Engineer: The target is the ATPase subunit of an ABC-type multidrug transport system from Saccharopolyspora: MSGTDVVAEGVSVRGNRGPVFENVSTAVEAGGVLLVRGPSGSGRTSLLLALSGRMRFVSGAVRVGEHFLPGDAAAVRETVALARAPVCELEERLRVDDLIAERRWIDRVDSSAICAAFELVGVDVPGRAVVEDLDPATNVLVAVALAVAREPGAVVVDEPDTGCGPDGRAQVWGGLGRVRESGTTLLLSTTDFPPCFPDAVPVVLPQRSADRLASAERPN

The starting design is a 68-residue minibinder: MTEEEFLKEIEKDERKAKEIVDNGGSDEEFKKLMDDFVEKMKNAVTPEMLYDARKALFRFYMLWKDNQ

Structure prediction before any mutation:
Amino acid sequence: MSGTDVVAEGVSVRGNRGPVFENVSTAVEAGGVLLVRGPSGSGRTSLLLALSGRMRFVSGAVRVGEHFLPGDAAAVRETVALARAPVCELEERLRVDDLIAERRWIDRVDSSAICAAFELVGVDVPGRAVVEDLDPATNVLVAVALAVAREPGAVVVDEPDTGCGPDGRAQVWGGLGRVRESGTTLLLSTTDFPPCFPDAVPVVLPQRSADRLASAERPN
Amino acid sequence: MTEEEFLKEIEKDERKAKEIVDNGGSDEEFKKLMDDFVEKMKNAVTPEMLYDARKALFRFYMLWKDNQ
């Protein structure tokens, strides 16, 4: 069993401008899908980073498998991979071969594991392809493949179908479906409410208080 | 470890990476530096530290690639 469960109880995160979100509770079973929804700036990425041991929270508790945050953060980071978030985008000037070489160093995975991950997500892209030339669906699925090559318990994918047309969207969600079917837990975010995984566990984040006050001060 | 302390660790490793390349160092020396840096990335416990670590990794890789 490669998947991990994730449980959050009363988790609050603060940024430099006050609360990002407060008192968020959720749980997803191993091999399940957690879907964080909300408008831009609502803290979706912050919640995913907190659940993965990559952002401090000011109150609450998080458990990932047998590990507890904040004390076991290193073990949680090993268990939960980041495929895509604003802090870990694929570098646009690199070729796919460069990304593979880098991943072999970071995660100590061999070429066969990476090849299997590319096949799993359904991406057939030349090693010479430059990241900035990839269409959005291929871009995110390459990121997912590289992240899941080490067989993590869970993978974080922020806004997986952003920029995709209908065919690209189908490709992305199909690839993510195959990752889930392999046992990996999906931790996803979106601004929309697509019915991509009918059994996904939703977490809805409201517009942040600071953003609401700024909007209220603009009468239009 | 503070974000300032983490940045200083990144700067030390960048200096080592430049020394390895400038002295004609082997792939094995560079790989060891990268392995050590990957272990340090475990200390990236904030989004800003994670961003800094990933951008440094990109700079290390480009430094080595451009000098092959």
């Amino acid at each position: 069993m490669s998947g991990t469960d994730v449980v959050a109880e009363g988790v609050s995160v603060r940024g430099n401008r006050g609360p990002v979100f407060e008192n968020v509770s959720t749980a997803v079973e191993a091999g399940g899908v957690l879907l964080v929804r909300g408008p831009s700036g609502s803290g979706r990425t912050s919640l995913l980073l907190a659940l993965s041991g990559r952002m401090r929270f000011v109150s609450g508790a998080v458990r990932v498998g047998e590990h507890f945050l904040p004390g076991d953060a290193a073990a949680v980071r090993e268990t939960v991979a980041l495929a895509r978030a604003p802090v870990c985008e694929l570098e646009e000037r690199l070729r796919v071969d460069d990304l593979i070489a880098e991943r072999r160093w970071i995660d100590r995975v061999d070429s066969s594991a990476i090849c299997a991950a590319f096949e799993l997500v359904g991406v057939d892209v030349p090693g010479r392809a430059v990241v900035e030339d990839l269409d959005p669906a291929t871009n995110v699925l390459v990121a997912v493949a590289l992240a899941v090559a080490r067989e993590p318990g869970a993978v974080v994918v922020d806004e997986p179908d952003t920029g995709c047309g209908p065919d690209g969207r189908a490709q992305v969600w199909g690839g993510l479906g195959r990752v889930r079917e392999s046992g990996t837990t999906l931790l996803l975010s979106t601004t929309d409410f697509p019915p991509c995984f009918p059994d996904a566990v939703p977490v809805v984040l409201p517009q942040r208080s600071a953003d609401r006050l700024a909007s209220a001060e603009r009468p239009n | 470890m503070t974000e300032e302390e983490f940045l200083k660790e990144i700067e030390k490793d960048e200096r080592k990476a430049k020394e390895i390349v400038d002295n004609g160092g082997s792939d094995e020396e560079f790989k060891k530096l990268m392995d050590d840096f990957v272990e340090k990335m475990k200390n990236a416990v904030t989004p800003e530290m994670l961003y800094d670590a990933r951008k440094a990794l990109f700079r290390f890789y480009m430094l080595w690639k451009d000098n092959q």

Every structure and binding outcome here is computationally predicted, not measured.

The first trial is K31D in helix 2, where the binder's Lys31 rests against the target's Trp105. What happens?

Analyst: The modelled interface improves, making this the baseline. Asp31 only grazes that tryptophan, while the binder's Leu57 now reaches it. The contacts don't clearly explain the gain.

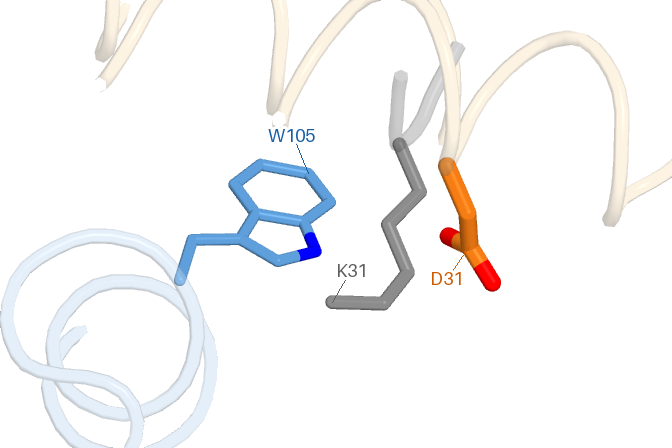
K31D beside the target's Trp105, with the old side chain gray, the new one orange and target residues blue. The close-ups each come from a single predicted structure, whose polar contacts are dashed; the text follows the consensus of the predictions, so the two can differ.

Engineer: In helix 3, Leu50 touches the target's Val87. What about L50W?

Analyst: It is predicted to be deleterious, so leucine stays. No reliable binding arrangement emerges; tryptophan may be too bulky here.

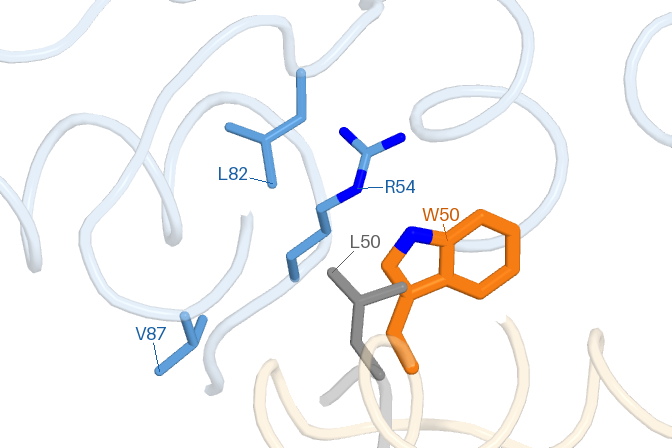
L50W with the target's Arg54, Leu82 and Val87.

Engineer: Leu57, also in helix 3, meets the target's Glu102, Trp105 and Ile106. How does L57F fare?

Analyst: It is predicted to be beneficial and is kept. Phe57 contacts Glu102 and Trp105, while the binder's Met41 picks up Ile106 and its Phe58 reaches Glu102. The binder's Arg54 also hydrogen-bonds to the backbone of the target's Cys88. Some packing is lost elsewhere, but the rearranged neighbors may matter more than the ring itself.

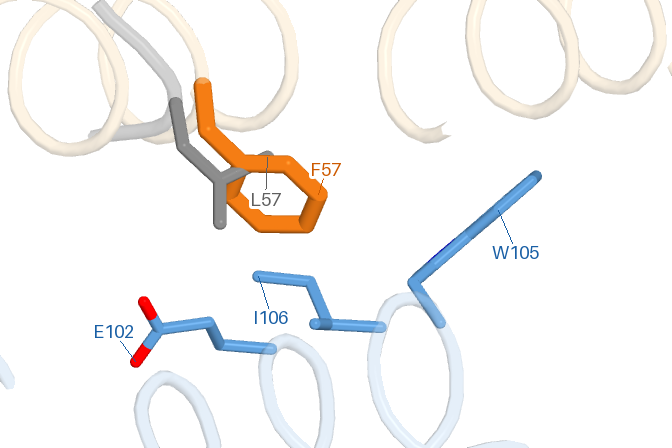
L57F with the target's Glu102, Trp105 and Ile106.

Engineer: And V38I with F58H? Val38, in helix 2, touches the target's Ile106, and Phe58 lies against the target's Leu94 and Glu102.

Analyst: The modelled interface deteriorates sharply, and neither is kept. Ile38 adds the target's Trp105, His58 trades Glu102 for Glu91, and the contacts just gained by the binder's Met41 and Arg54 vanish. Polar histidine may suit Leu94 poorly, or isoleucine may crowd its neighbors; this trial can't separate them.

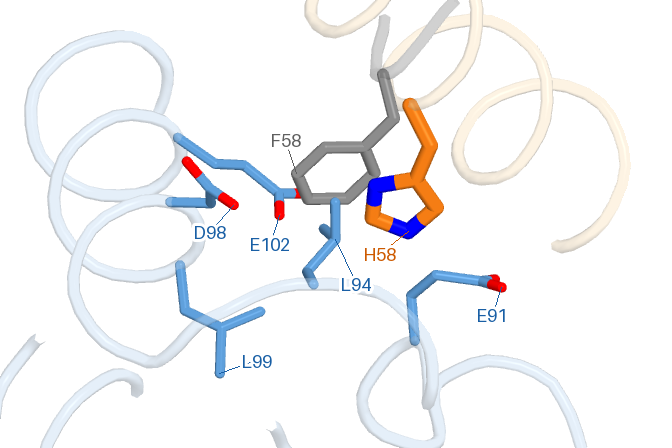
F58H with the target's Glu91, Leu94 and Glu102.

Engineer: Glu48 in helix 3 has no consistent contact with the target. What does E48S do?

Analyst: It is predicted to be neutral, and the baseline stands. Serine doesn't engage the target either, which probably explains why.

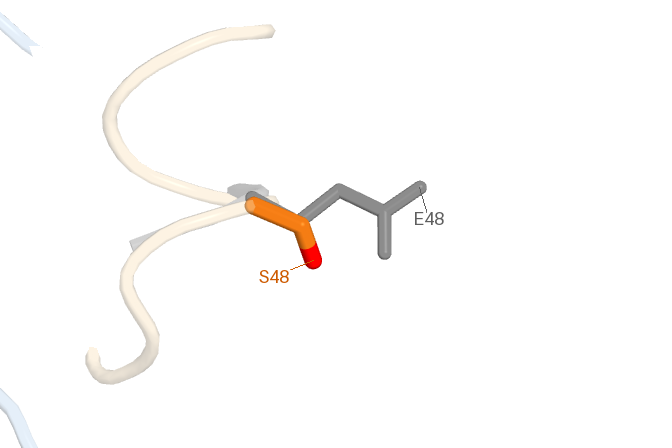
E48S, with no target residue near enough to draw.

Engineer: Next come V45E and F58L. Val45, in the loop before helix 3, brushes the target's Arg54 and Arg77, while Phe58 meets the target's Leu94 and Glu102.

Analyst: The modelled interface improves, and both carry forward. Glu45 forms a salt bridge with the target's Arg56, and Leu58 keeps phenylalanine's partners. The binder's Met41 and Ala44 gain backbone hydrogen bonds with the target's Arg54, though the bond to the target's Cys88 goes. An acid plausibly suits this arginine-rich patch, but neither mutation is isolated.

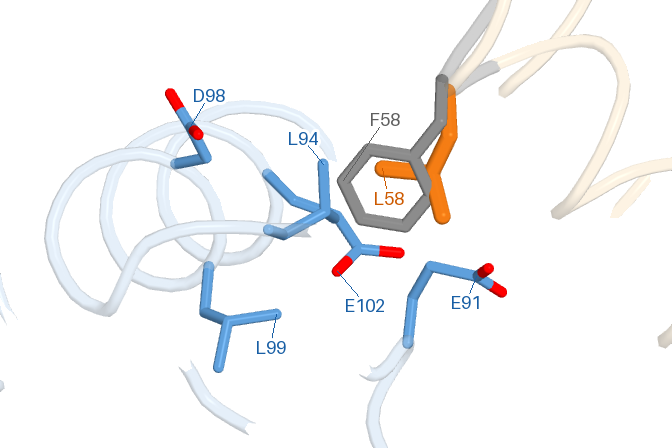
F58L with the target's Leu94, Leu99 and Glu102.

Engineer: Phe57 sits against the target's Glu102 and Trp105. What about F57R?

Analyst: It is predicted to be strongly deleterious, so Phe57 remains. The binder can't be placed with confidence. Despite the nearby glutamate, this position probably needs a nonpolar side chain.

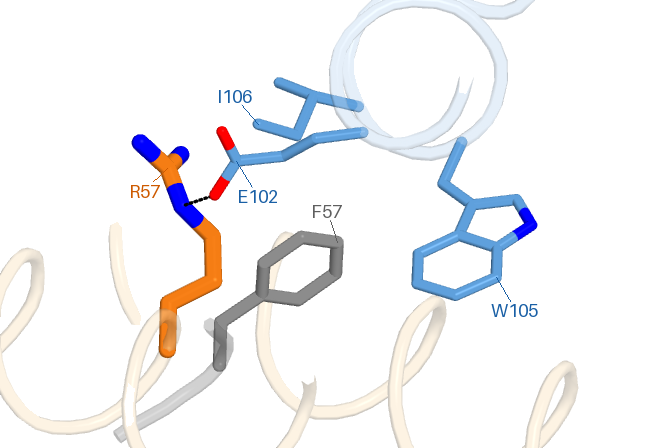
F57R with the target's Glu102, Trp105 and Ile106.

Engineer: Glu45 pairs with the target's Arg56. How does E45P turn out?

Analyst: The modelled interface deteriorates greatly, and Glu45 stays. Proline hardly reaches Arg56, the backbone bonds from the binder's Met41 and Ala44 disappear, and its Lys55 loses a salt bridge with the target's Glu91. Both the missing charge and proline's constraint on the loop could contribute.

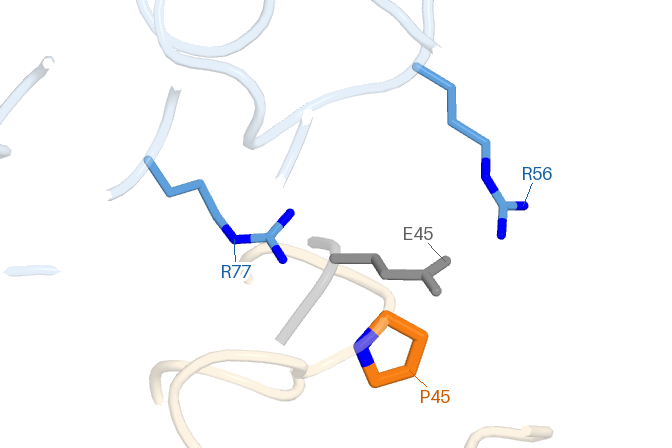
E45P with the target's Arg56 and Arg77.

Engineer: What if F57I replaces the ring lying on the target's Glu102 and Trp105?

Analyst: The prediction is neutral, so the baseline keeps Phe57. Isoleucine only skims Glu102, and the binder's Met41 and Ala44 lose their backbone bonds. However, its Met1 and Thr46 reach the target's Arg56, and its Leu58 reaches the target's Glu91. These shifts may cancel, and an aromatic ring appears dispensable.

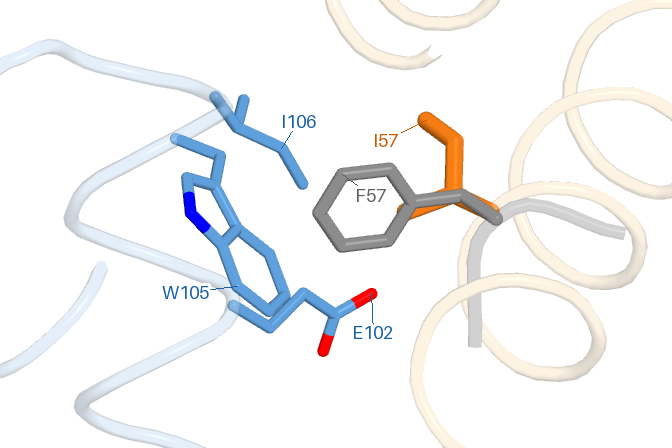
F57I with the target's Glu102, Trp105 and Ile106.

Engineer: Asp31 now rests on the target's Trp105. What does reverting it with D31K do?

Analyst: The modelled interface is essentially unchanged, and Asp31 stays. Lysine touches the same tryptophan, so aspartate's earlier advantage seems to depend on the surrounding design.

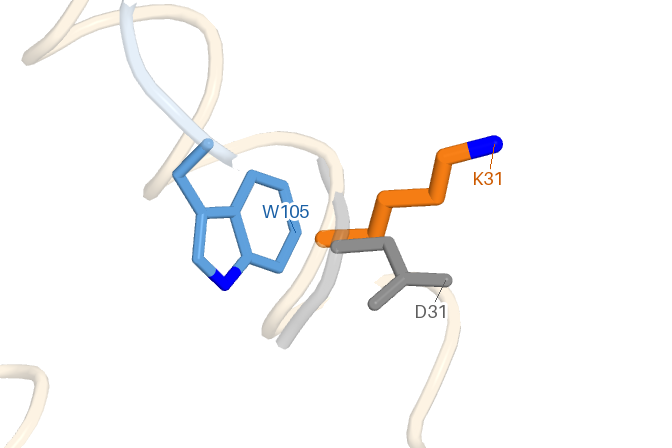
D31K beside the target's Trp105.

Engineer: And M41R with M62F? Met41 in helix 2 touches the target's Ile106 and has a backbone bond with its Arg54. Met62 in helix 3 meets the target's Leu94.

Analyst: Together they are predicted to be highly deleterious and are dropped. Arg41 keeps Ile106 and Phe62 adds the target's Asp98, but binder positions 41 and 44 lose their backbone bonds. Some packing on the target's Val87 and Glu102 also goes. Positive charge near the target's arginines, or extra bulk at 62, could be responsible.

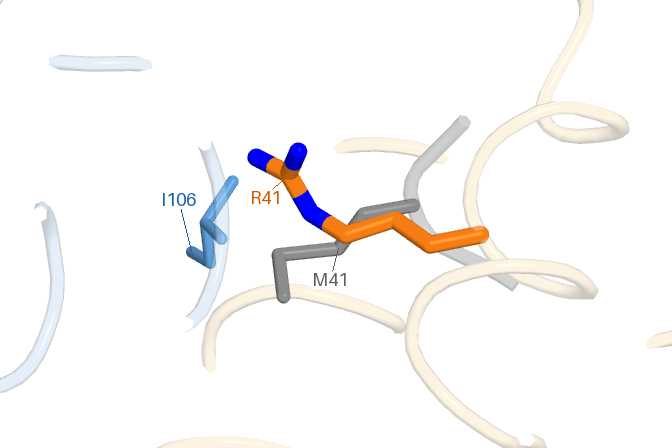
M41R beside the target's Ile106.

Engineer: Early in helix 3, Pro47 contacts the target's Leu49 and Met55, and Tyr51 contacts the target's Val87. What do P47A and Y51G do together?

Analyst: The pair is predicted to be beneficial and joins the baseline. Ala47 keeps Leu49 and forms a backbone-to-backbone hydrogen bond with the target's Arg54, while Gly51 scarcely reaches the target's Val87 and Cys88. The binder's Phe57 and Leu58 gain packing, though its Met41 backbone bond and Lys55 salt bridge go. Alanine has the backbone NH that proline lacks, and smaller residues may allow a closer approach, but neither mutation can be credited alone.

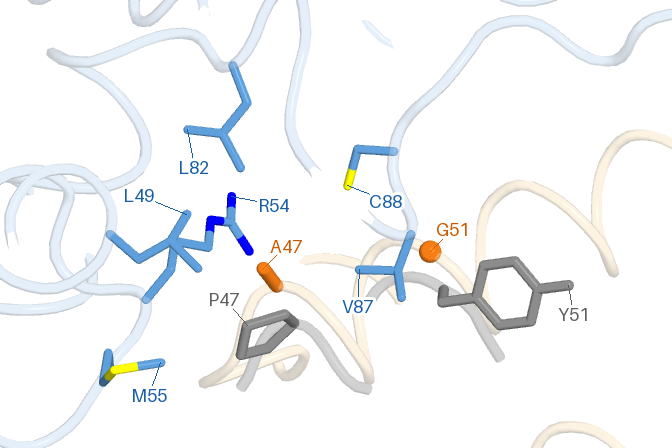
P47A and Y51G with the target's Leu49, Arg54, Met55 and Val87.

Engineer: What about D31K with E45I? Asp31 touches the target's Trp105, and Glu45 bridges to the target's Arg56.

Analyst: The modelled interface deteriorates, so the baseline holds. Lys31 still meets Trp105, but Ile45 makes no salt bridge and merely grazes the target's Gly53, Arg54 and Arg77. Backbone bonds from the binder's Lys42 and Ala47 are lost too. Since D31K alone is neutral on the previous baseline, losing glutamate is the likelier cause.

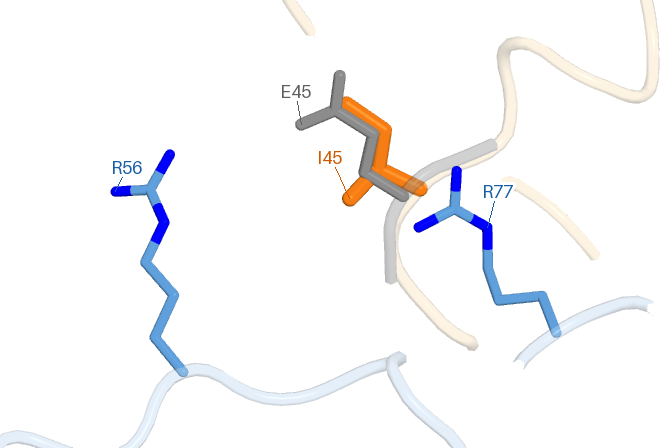
E45I with the target's Arg56 and Arg77.

Engineer: Glu14 in helix 1 and Lys40 in helix 2 make no lasting target contact. How do E14K and K40F fare?

Analyst: They are predicted to be neutral and aren't kept. Neither new side chain engages the target, so their chemistry probably matters little to the interface.

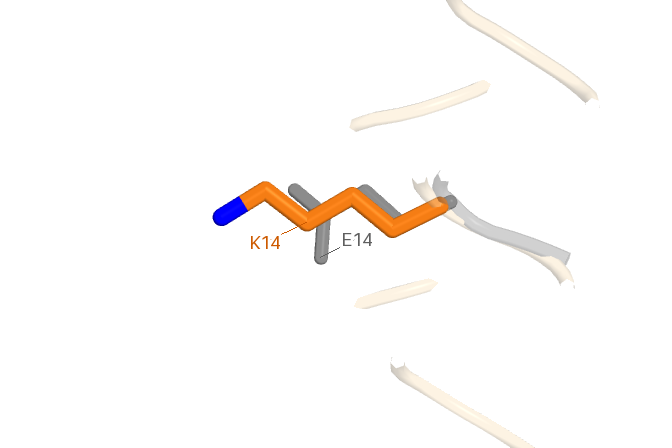
E14K, with no target residue close enough to show.

Engineer: Glu48 now lightly touches the target's Val87. What follows from E48N?

Analyst: It is predicted to be deleterious, and Glu48 remains. Asparagine brushes Val87 similarly. The binder's Lys42 trades its backbone bond with the target's Arg77 for contacts with Ile106, and the binder's Arg54 bonds to the target's Cys88 again. With serine neutral here earlier, lost charge alone is a doubtful explanation, and the cause is unclear.

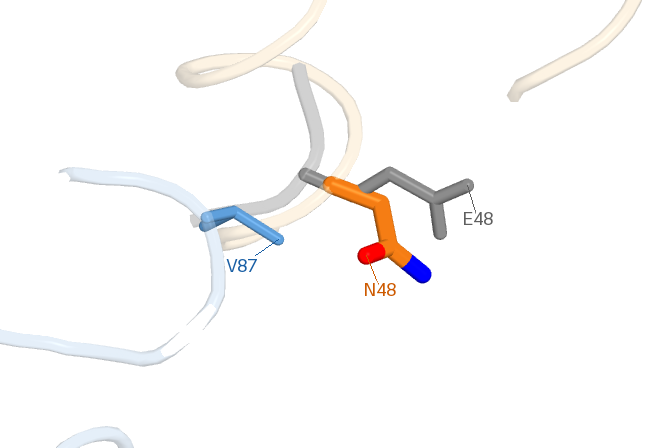
E48N beside the target's Val87.

Engineer: Which design is best overall?

Analyst: The one carrying K31D, V45E, P47A, Y51G, L57F and F58L. Its interface is confidently modelled and predicted to be far better than the starting one: MTEEEFLKEIEKDERKAKEIVDNGGSDEEFDKLMDDFVEKMKNAETAEMLGDARKAFLRFYMLWKDNQ

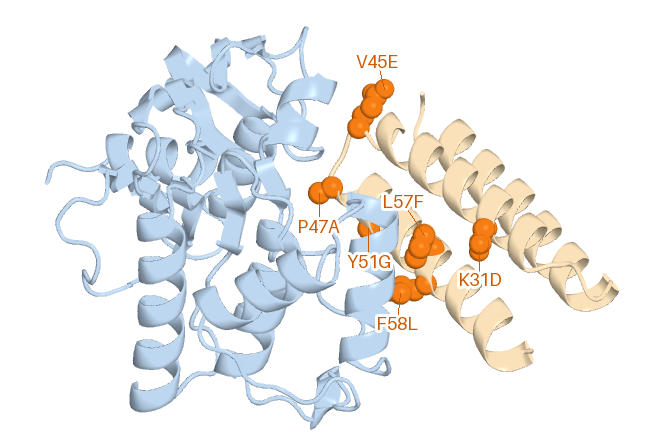
The final complex, with the target pale blue, the binder pale orange and side chains that differ from the start as orange spheres.

Engineer: What does this target want from a binder?

Analyst: The predictions favor a nonpolar face across helices 2 and 3. The binder's Met34, Val38, Met41 and Phe57 cover the target's Trp105 and Ile106, with isoleucine tolerated at 57, and its Leu58 and Met62 cover the target's Leu94. Alongside, the binder's basic Arg54 and Lys65 pair with the target's Glu102 and Asp98.

Around the loop, they favor glutamate at 45 facing the target's Arg56, backbone bonds from 44 and 47 to the target's Arg54 and from 42 to its Arg77, and small residues at 47 and 51 together.

They disfavor arginine at 57, tryptophan at 50, proline or probably isoleucine at 45, asparagine at 48, and the combinations V38I with F58H and M41R with M62F.